# Editing a minibinder against a Caenorhabditis NR LBD domain-containing protein

The surface covered by this 63-residue minibinder was mostly helical, with a hydrophobic patch bordered by charged and polar side chains. It belonged to a Caenorhabditis protein containing a nuclear receptor ligand-binding domain (NR LBD). All structures and binding effects described here were predicted by computation, not measured in a laboratory.

Target sequence: MDSFLDNLSSYKEVSGTQRDLPEWLTIDLVSSIEFAKRLPDITKFKDSDKEELIRSSCFTIAIAIQAIESYFEKHRTVVMPDGTDVIQAMKKAGTFINSDYTQMFVTILDPLHREQFTIDELVLTLQLLFYTIAPPDNLSVEGKVQLEKSVKASMQCLMVLLITQDKSNFSARYGALTALNETFITVTHIHKLKMKEAEPFRQKLRDLLIEQCVFDYRPTH

Starting binder sequence: MSEETRYLIEYDGREYVVVISDTGRATVEGADDLVAQALPSGRIFVFDTDTFEASLVESIREL

The predicted pose of the binder on its target:
């Protein structure tokens, strides 16, 4: 089990020094990109369309991976693989101390614990999420056509899985998974707004990947 | 030397080899019109890009 995609739970734990939150954010964004590279249809997009799909979804998929890994490790809040409790780390650093904001690191796990989604359901759900975040108008004409195909294939794979598991309840299960994706999108939007408000924290995150995926920087001509 | 994992599967009455790379990407050997995806549980989806039908298959055996 050496592939990240075979295991959405982190296996990057290293005994010794804990990473700080900016390091974990970079790692999670890299993990999101590796997830995208393994999608079955991703190679059918030309490079510029692929880059747009990845940049648009990267932070949302990273947030989802954090939540899913914490859920599988049976945590009540988002905890990084080295044991870093994100809320406690933010309190110690004196950043993002608003209680409504920090509570989102707890409540993002609620649908996961309530529904007990399996890893297969979550992988296919994240695949669908990846293809549904980017605005189609940001893609080439060819990219829009391929995106439609990739969305349809992803929906069919998820539906086939759910029907195979329980013919009598697959529609409700599908609805719960799509609601989970909407939660990931909403939480990500709030995180982006908070990160833009905290300029000293942004200065710690001076990384091209973070600028593009979190702060939505797009290079000009 | 590749560190691929290879599985024999049955799809639409025919046998195929699914190759899973060391990065986890799955392909169907010798079939350009089929796409594969390996799930963490070991289940494999195969679908025909012409018909858009997806099948959840289990490997017959590892090769």
């Amino acid at each position: 089990m050496d592939s990240f995609l075979d295991n959405l739970s982190s296996y990057k734990e290293v005994s010794g020094t804990q990473r700080d939150l900016p390091e974990w954010l970079t790692i999670d964004l890299v993990s999101s990109i590796e997830f995208a590279k393994r999608l079955p249809d991703i190679t059918k997009f030309k490079d510029s369309d692929k880059e747009e799909l990845i940049r648009s979804s990267c932070f949302t998929i990273a947030i989802a991976i954090q939540a899913i890994e914490s859920y599988f490790e049976k945590h009540r809040t988002v905890v990084m693989p080295d044991g870093t409790d994100v809320i406690q780390a933010m309190k110690k650093a004196g950043t993002f101390i608003n209680s409504d904001y920090t509570q989102m690191f707890v409540t993002i796990l609620d649908p996961l614990h309530r529904e007990q989604f399996t890893i297969d359901e979550l992988v296919l759900t994240l695949q669908l999420l990846f293809y549904t975040i980017a605005p189609p108008d940001n893609l080439s004409v060819e990219g829009k056509v391929q995106l439609e195909k990739s969305v349809k294939a992803s929906m069919q794979c998820l539906m086939v899985l759910l029907i195979t598991q329980d013919k009598s309840n697959f529609s409700a299960r599908y609805g719960a998974l799509t609601a989970l994706n909407e939660t990931f999108i909403t939480v990500t939007h709030i995180h982006k707004l908070k990160m833009k408000e905290a300029e000293p924290f942004r200065q710690k995150l001076r990384d091209l990947l973070i600028e593009q995926c979190v702060f939505d920087y797009r290079p000009t001509h | 030397m590749s560190e691929e994992t290879r599985y024999l599967i049955e799809y639409d009455g025919r046998e195929y080899v699914v190759v899973i790379s060391d990065t986890g990407r799955a392909t169907v050997e010798g079939a350009d019109d089929l796409v594969a995806q390996a799930l963490p549980s070991g289940r494999i989806f195969v679908f025909d890009t012409d018909t858009f039908e997806a099948s959840l298959v289990e490997s017959i055996r590892e090769l």

## Step 1: R25E, L39F and P40M

Changing the binder from R to E at position 25, L to F at position 39 and P to M at position 40 made the modelled interaction much weaker. Originally, binder R25 hydrogen-bonded to target T43, binder L39 lay against target D120 and L124, and binder P40 met target I119 and V123. The variant could not be placed reliably, so neither charge reversal nor added bulk could be singled out.

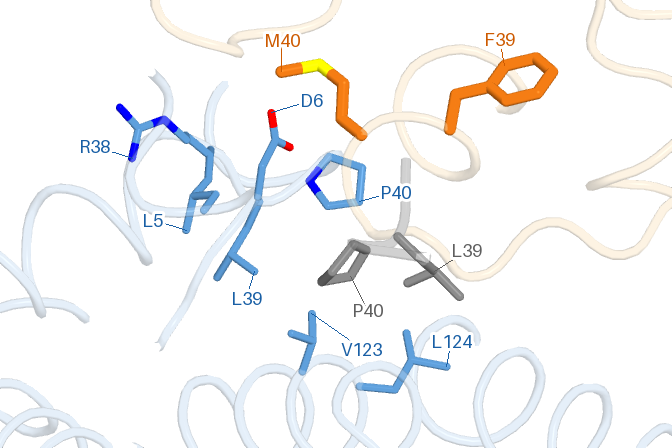
P40M and L39F are overlaid on the earlier pose near target L5, V123 and L124, with old side chains gray, new ones orange and target residues blue. Dashes in these pictures mark polar contacts in a single prediction; a bond that most other predictions lack is treated as absent in the text.

## Step 2: R43E and A54L

The calculation disfavored R to E at position 43 combined with A to L at position 54. Binder R43 had formed a salt bridge with target D120, and binder A54 had touched target Q156. No dependable pose emerged, but facing an aspartate with another acid plausibly turned attraction into repulsion.

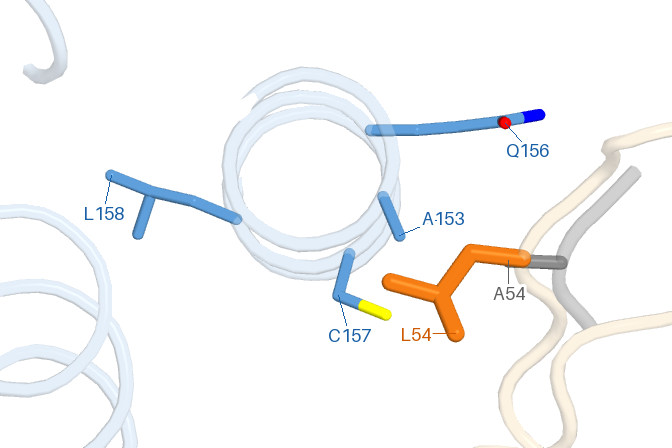
A54L is overlaid on the earlier pose near target Q156 and C157.

## Step 3: T23D and T51G

With T to D at position 23 and T to G at position 51, the modelled interaction got stronger, and both edits were kept. Binder D23 retained the backbone hydrogen bond to target R38. Binder G51 grazed target K152 and Q156, where threonine had made no lasting contact, while binder F45 lost target L124. An acid near arginine or a more flexible loop may have helped.

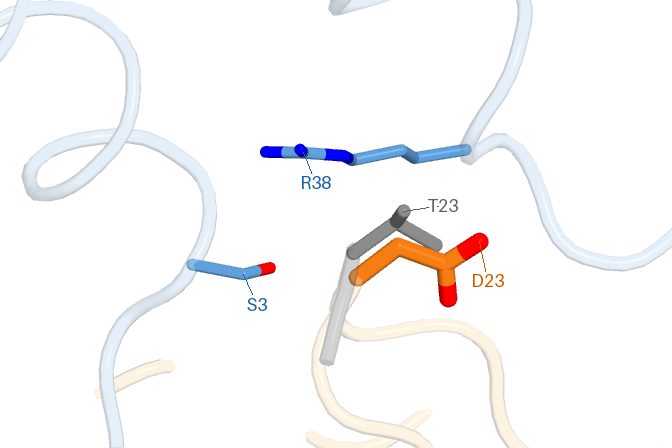
T23D is shown with target S3 and R38.

## Step 4: R25Q and E53P

The edits R to Q at position 25 and E to P at position 53 were predicted to be helpful and were carried forward. Binder R25 had by then been hydrogen-bonding to the backbone of target K37; glutamine kept that bond and also rested against target R38. Binder P53 packed against target Q156 and C157, whereas glutamate had only brushed Q156. Other contacts came and went, with binder F45 regaining target L124. Less positive charge beside basic residues and a stiffer loop were both possible explanations.

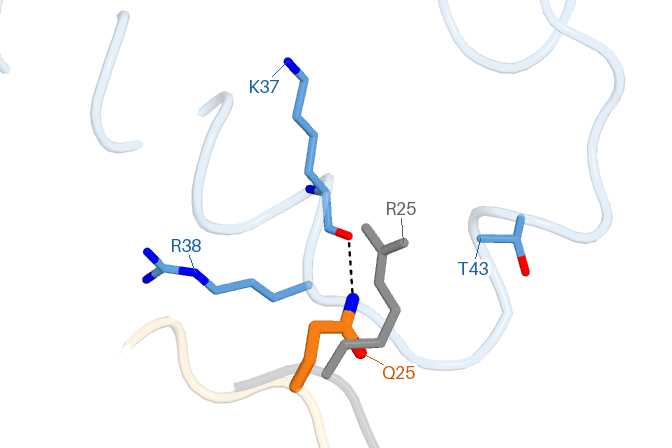
R25Q is shown with target K37, R38 and T43.

## Step 5: Q37S, F45T and F52I

Together, Q to S at position 37, F to T at position 45 and F to I at position 52 were strongly disfavored by the calculation. Binder Q37 had touched target P40 and hydrogen-bonded to target Q127. Binder F45 had covered target L124, C157 and V160, and binder F52 had met target K152, A153 and Q156. Smaller side chains may have left gaps, though there was no trustworthy pose to inspect.

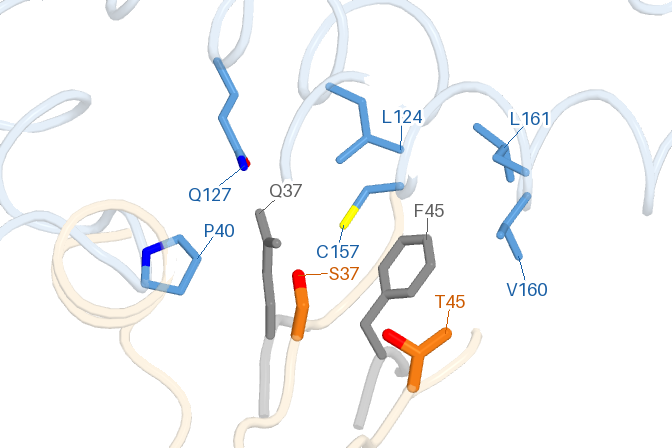
F45T and Q37S are overlaid on the earlier pose near target Q127, C157 and V160.

## Step 6: Q37L and G51F

The modelled interaction got much weaker with Q to L at position 37 and G to F at position 51. Binder L37 still touched target P40 but, lacking an amide, lost the hydrogen bond to target Q127. Binder F51 found no stable partner, and the bond from binder Q25 to target K37 disappeared. Packing alone seemed insufficient at position 37, although losing the loop glycine could also have mattered.

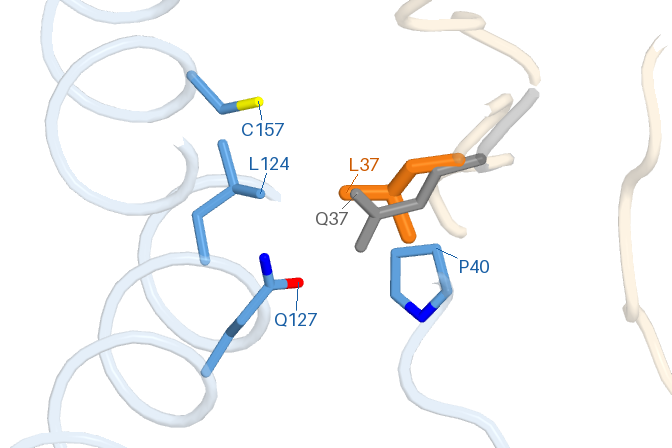
Q37L is shown with target P40, L124 and Q127.

## Step 7: F47R

The single edit F to R at position 47 was favored by the calculation and joined the best design so far. Phenylalanine had lain against target C157. Arginine formed a salt bridge with target D41 and packed against target A153, despite approaching the positive target K44. The binder shifted, and its D50 gained a salt bridge with target K149. The new charge pairs probably outweighed the nearby repulsion and some packing lost by binder F52 and P53.

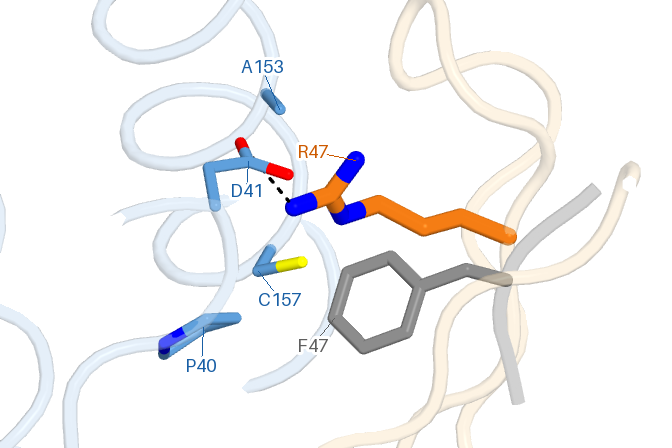
F47R is shown with target D41, A153 and C157.

## Step 8: D22E

Swapping D to E at position 22 was predicted to be harmless but brought no gain, so it was not kept. Neither acid made steady contact with the target from this binder loop, which likely explained the indifference.

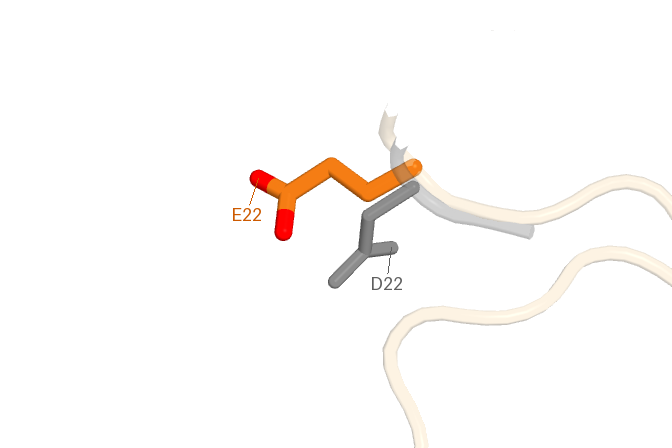
D22E is shown with no target residue close enough to draw.

## Step 9: D23S, F45M and S59P

The modelled interaction strengthened after D to S at position 23, F to M at position 45 and S to P at position 59, and all three were retained. Binder S23 preserved the backbone bond to target R38, and binder position 59 remained without a steady contact. Binder M45 kept target C157 and V160 but gave up target L161, which binder L56 picked up. The salt bridge from binder R43 to target D120, which had lapsed, returned. Flexible methionine may have let its neighbors settle, but its effect was not isolated.

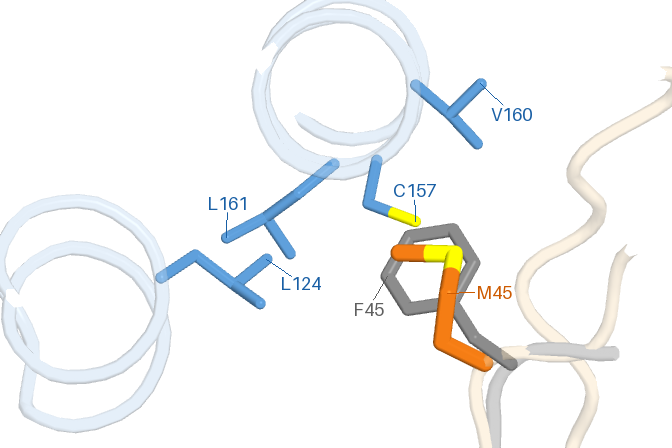
F45M is shown with target C157, V160 and L161.

## Step 10: S23D, Q37N and M45A

Combining S to D at position 23, Q to N at position 37 and M to A at position 45 was predicted to be very harmful. Binder D23 and N37 preserved their predecessors' contacts. Binder A45, however, lost target V160 and scarcely reached target C157, while binder L56 lost target T164. Reduced hydrophobic coverage was the likeliest cause, since alanine offers only a methyl group.

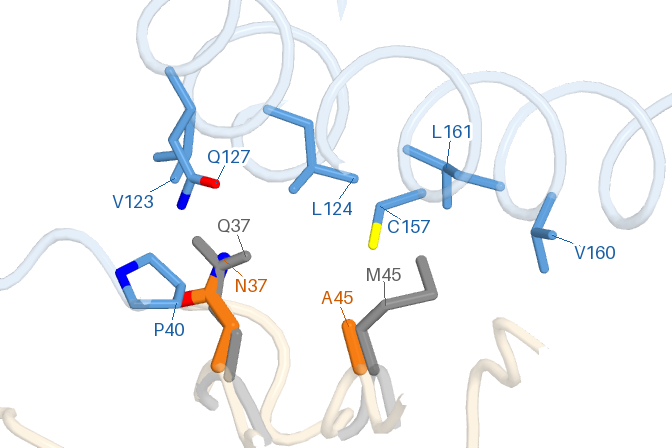
Q37N and M45A are shown with target Q127, C157 and V160.

## Step 11: Q37P, I44L and D50M

The calculation heavily disfavored Q to P at position 37 with I to L at position 44 and D to M at position 50. No reliable pose was found. Proline could not reproduce the hydrogen bond from binder Q37 to target Q127 and may have distorted the strand, while methionine could not replace the salt bridge from binder D50 to target K149. Binder I44 had made no consistent target contact.

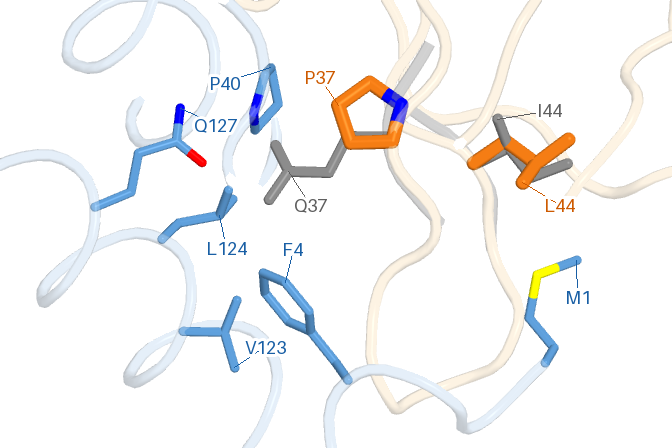
Q37P and I44L are overlaid on the earlier pose near target P40, L124 and Q127.

## Step 12: R43E

On its own, R to E at position 43 made the modelled interaction far weaker. The edit removed the positive partner of target D120, and the binder could no longer be placed with confidence. Unlike step 2, this showed that the charge reversal alone was enough to damage the predicted interface.

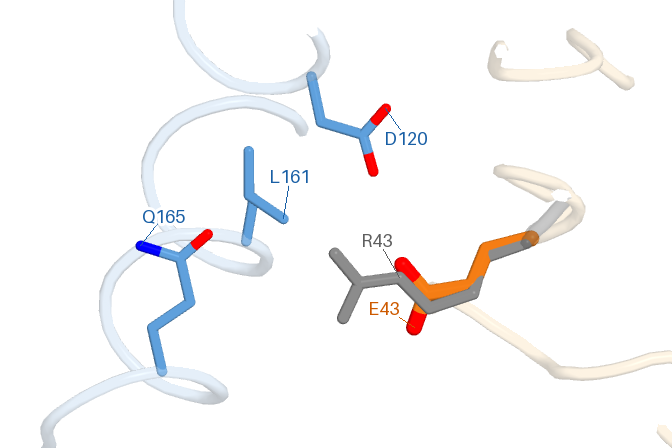
R43E is overlaid on the earlier pose near target D120, L161 and Q165.

## Step 13: P40F

Changing P to F at position 40 was predicted to be highly harmful. The binder's proline had nestled among target L5, I119, D120 and V123. Phenylalanine gave no convincing pose, perhaps because it was too bulky for that niche or because the loop relied on proline's rigidity.

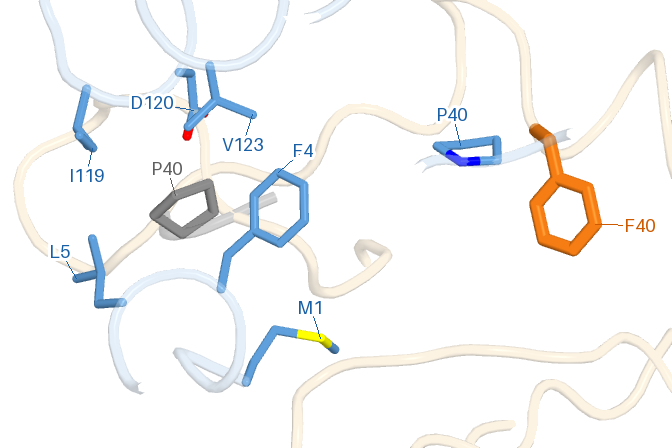
P40F is overlaid on the earlier pose near target L5, I119, D120 and V123.

## Step 14: R47Y

The edit R to Y at position 47 weakened the modelled interaction. Tyrosine touched target C157 but lost the salt bridge to target D41. As the pose shifted, binder D50 also parted from target K149. Binder P53 gained packing against target A153, Q156 and C157, apparently too little to compensate. As in step 7, arginine seemed to suit this site better than an aromatic ring.

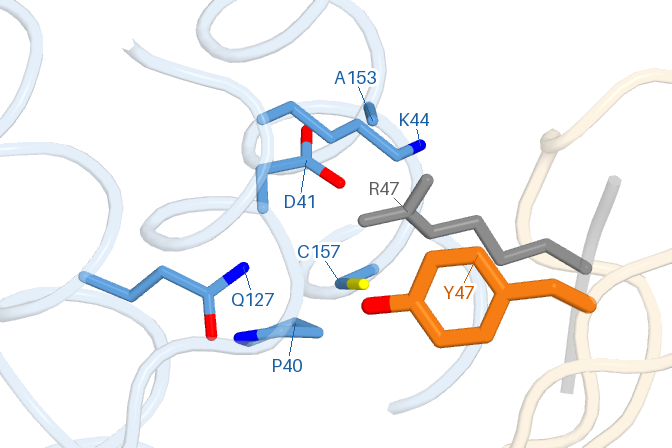
R47Y is shown with target D41, K44, A153 and C157.

## Step 15: R43E and A54L

Repeated on the best design so far, R to E at position 43 and A to L at position 54 were strongly disfavored by the calculation. This time a shifted pose placed binder E43 near the like-charged target D120, supporting the repulsion inferred earlier. Binder L54 held no steady contact, where alanine had skimmed target Q156, C157 and V160.

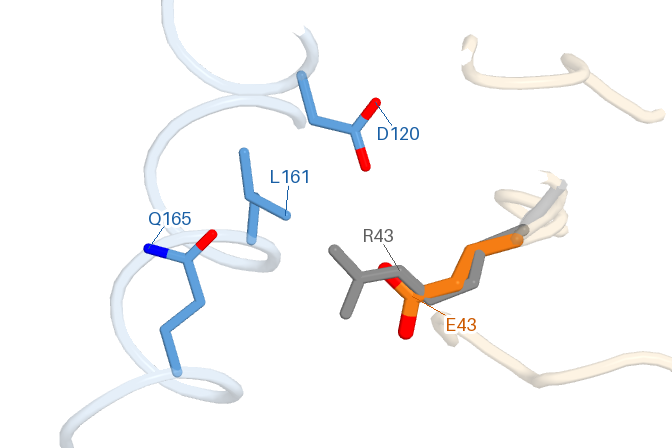
R43E is shown with target D120, L161 and Q165.

## Step 16: L39R, I44L and R47H

A much weaker modelled interaction followed L to R at position 39, I to L at position 44 and R to H at position 47. Without a credible pose, the cause remained uncertain. Arginine brought charge where binder L39 had packed against target D120 and L124, and mostly neutral histidine was probably a poorer partner for target D41. Binder I44 had no steady target contact to lose.

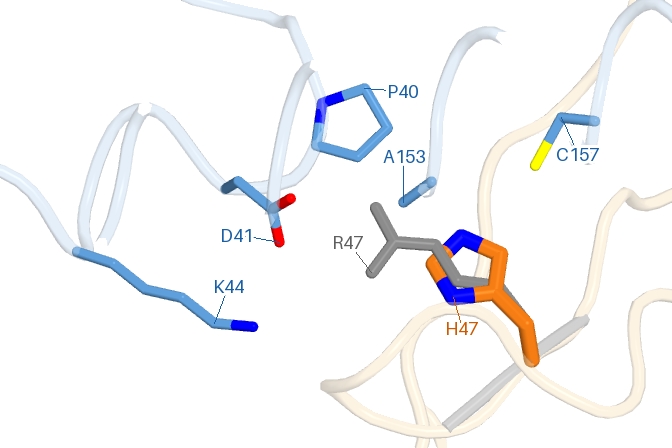
R47H is overlaid on the earlier pose near target D41, K44 and A153.

## Step 17: Q37F and L39E

Pairing Q to F at position 37 with L to E at position 39 was predicted to be very harmful. The variant's placement was unresolved. Binder F37 lacked the amide that had bonded to target Q127, and binder E39 would have put an acid beside target D120, so either could have contributed.

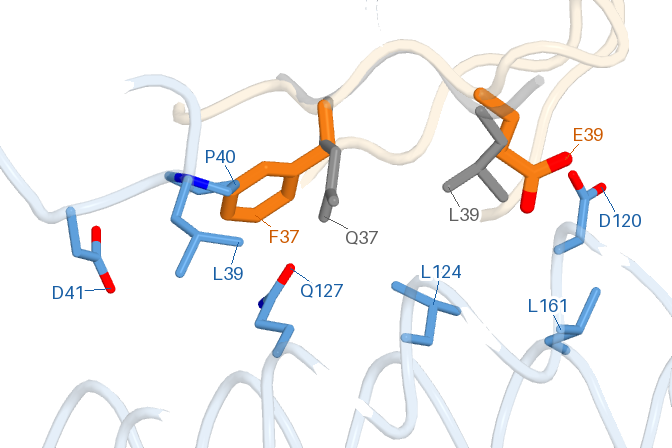
Q37F and L39E are overlaid on the earlier pose near target D120, L124 and Q127.

## Step 18: F52H

The modelled interaction was essentially unchanged by F to H at position 52, and the edit was not adopted. Binder F52 had rested against target Q156, whereas histidine made no lasting contact, suggesting that this packing contributed little by then.

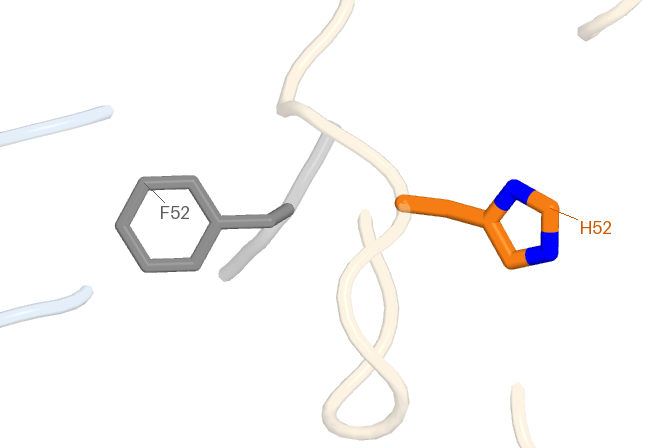
F52H is shown with the old binder overlaid on the new pose and no target residue close enough to draw.

## The final design

The best design overall came from step 9. It carried T23S, R25Q, F45M, F47R, T51G, E53P and S59P, and its modelled interaction was much stronger than the starting design's, with a confidently predicted interface.

Final binder sequence: MSEETRYLIEYDGREYVVVISDSGQATVEGADDLVAQALPSGRIMVRDTDGFPASLVEPIREL

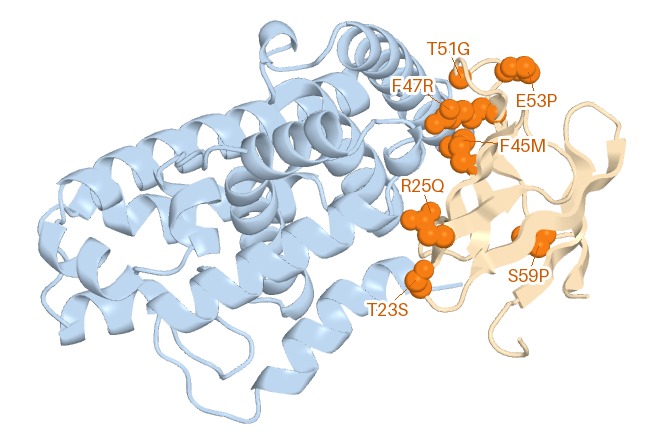
The final complex is shown with the target pale blue, the binder pale orange and side chains that differ from the start as orange spheres.

## What this target wants from a binder

The predictions favored fitted nonpolar side chains over the hydrophobic patch: binder L39 against target L124, compact binder P40 against target L5, I119 and V123, binder M45 over target C157 and V160, and binder L56 against target L161 and T164.

Around these, they favored complementary charges, pairing binder R43, R47 and D50 with target D120, D41 and K149, respectively. Single edits gave the clearest support to the two arginines and binder P40. The favored design also held hydrogen bonds from binder Q37 to target Q127, binder Q25 to target K37 and binder S41 to target D120, while the backbone bond at binder position 23 tolerated several side chains.

The calculations argued against an acid at binder position 43 and aromatic rings at positions 40 and 47. Less directly, through combined edits, they also discouraged shrinking position 45, adding charge or bulk at position 39, and removing the amide at position 37.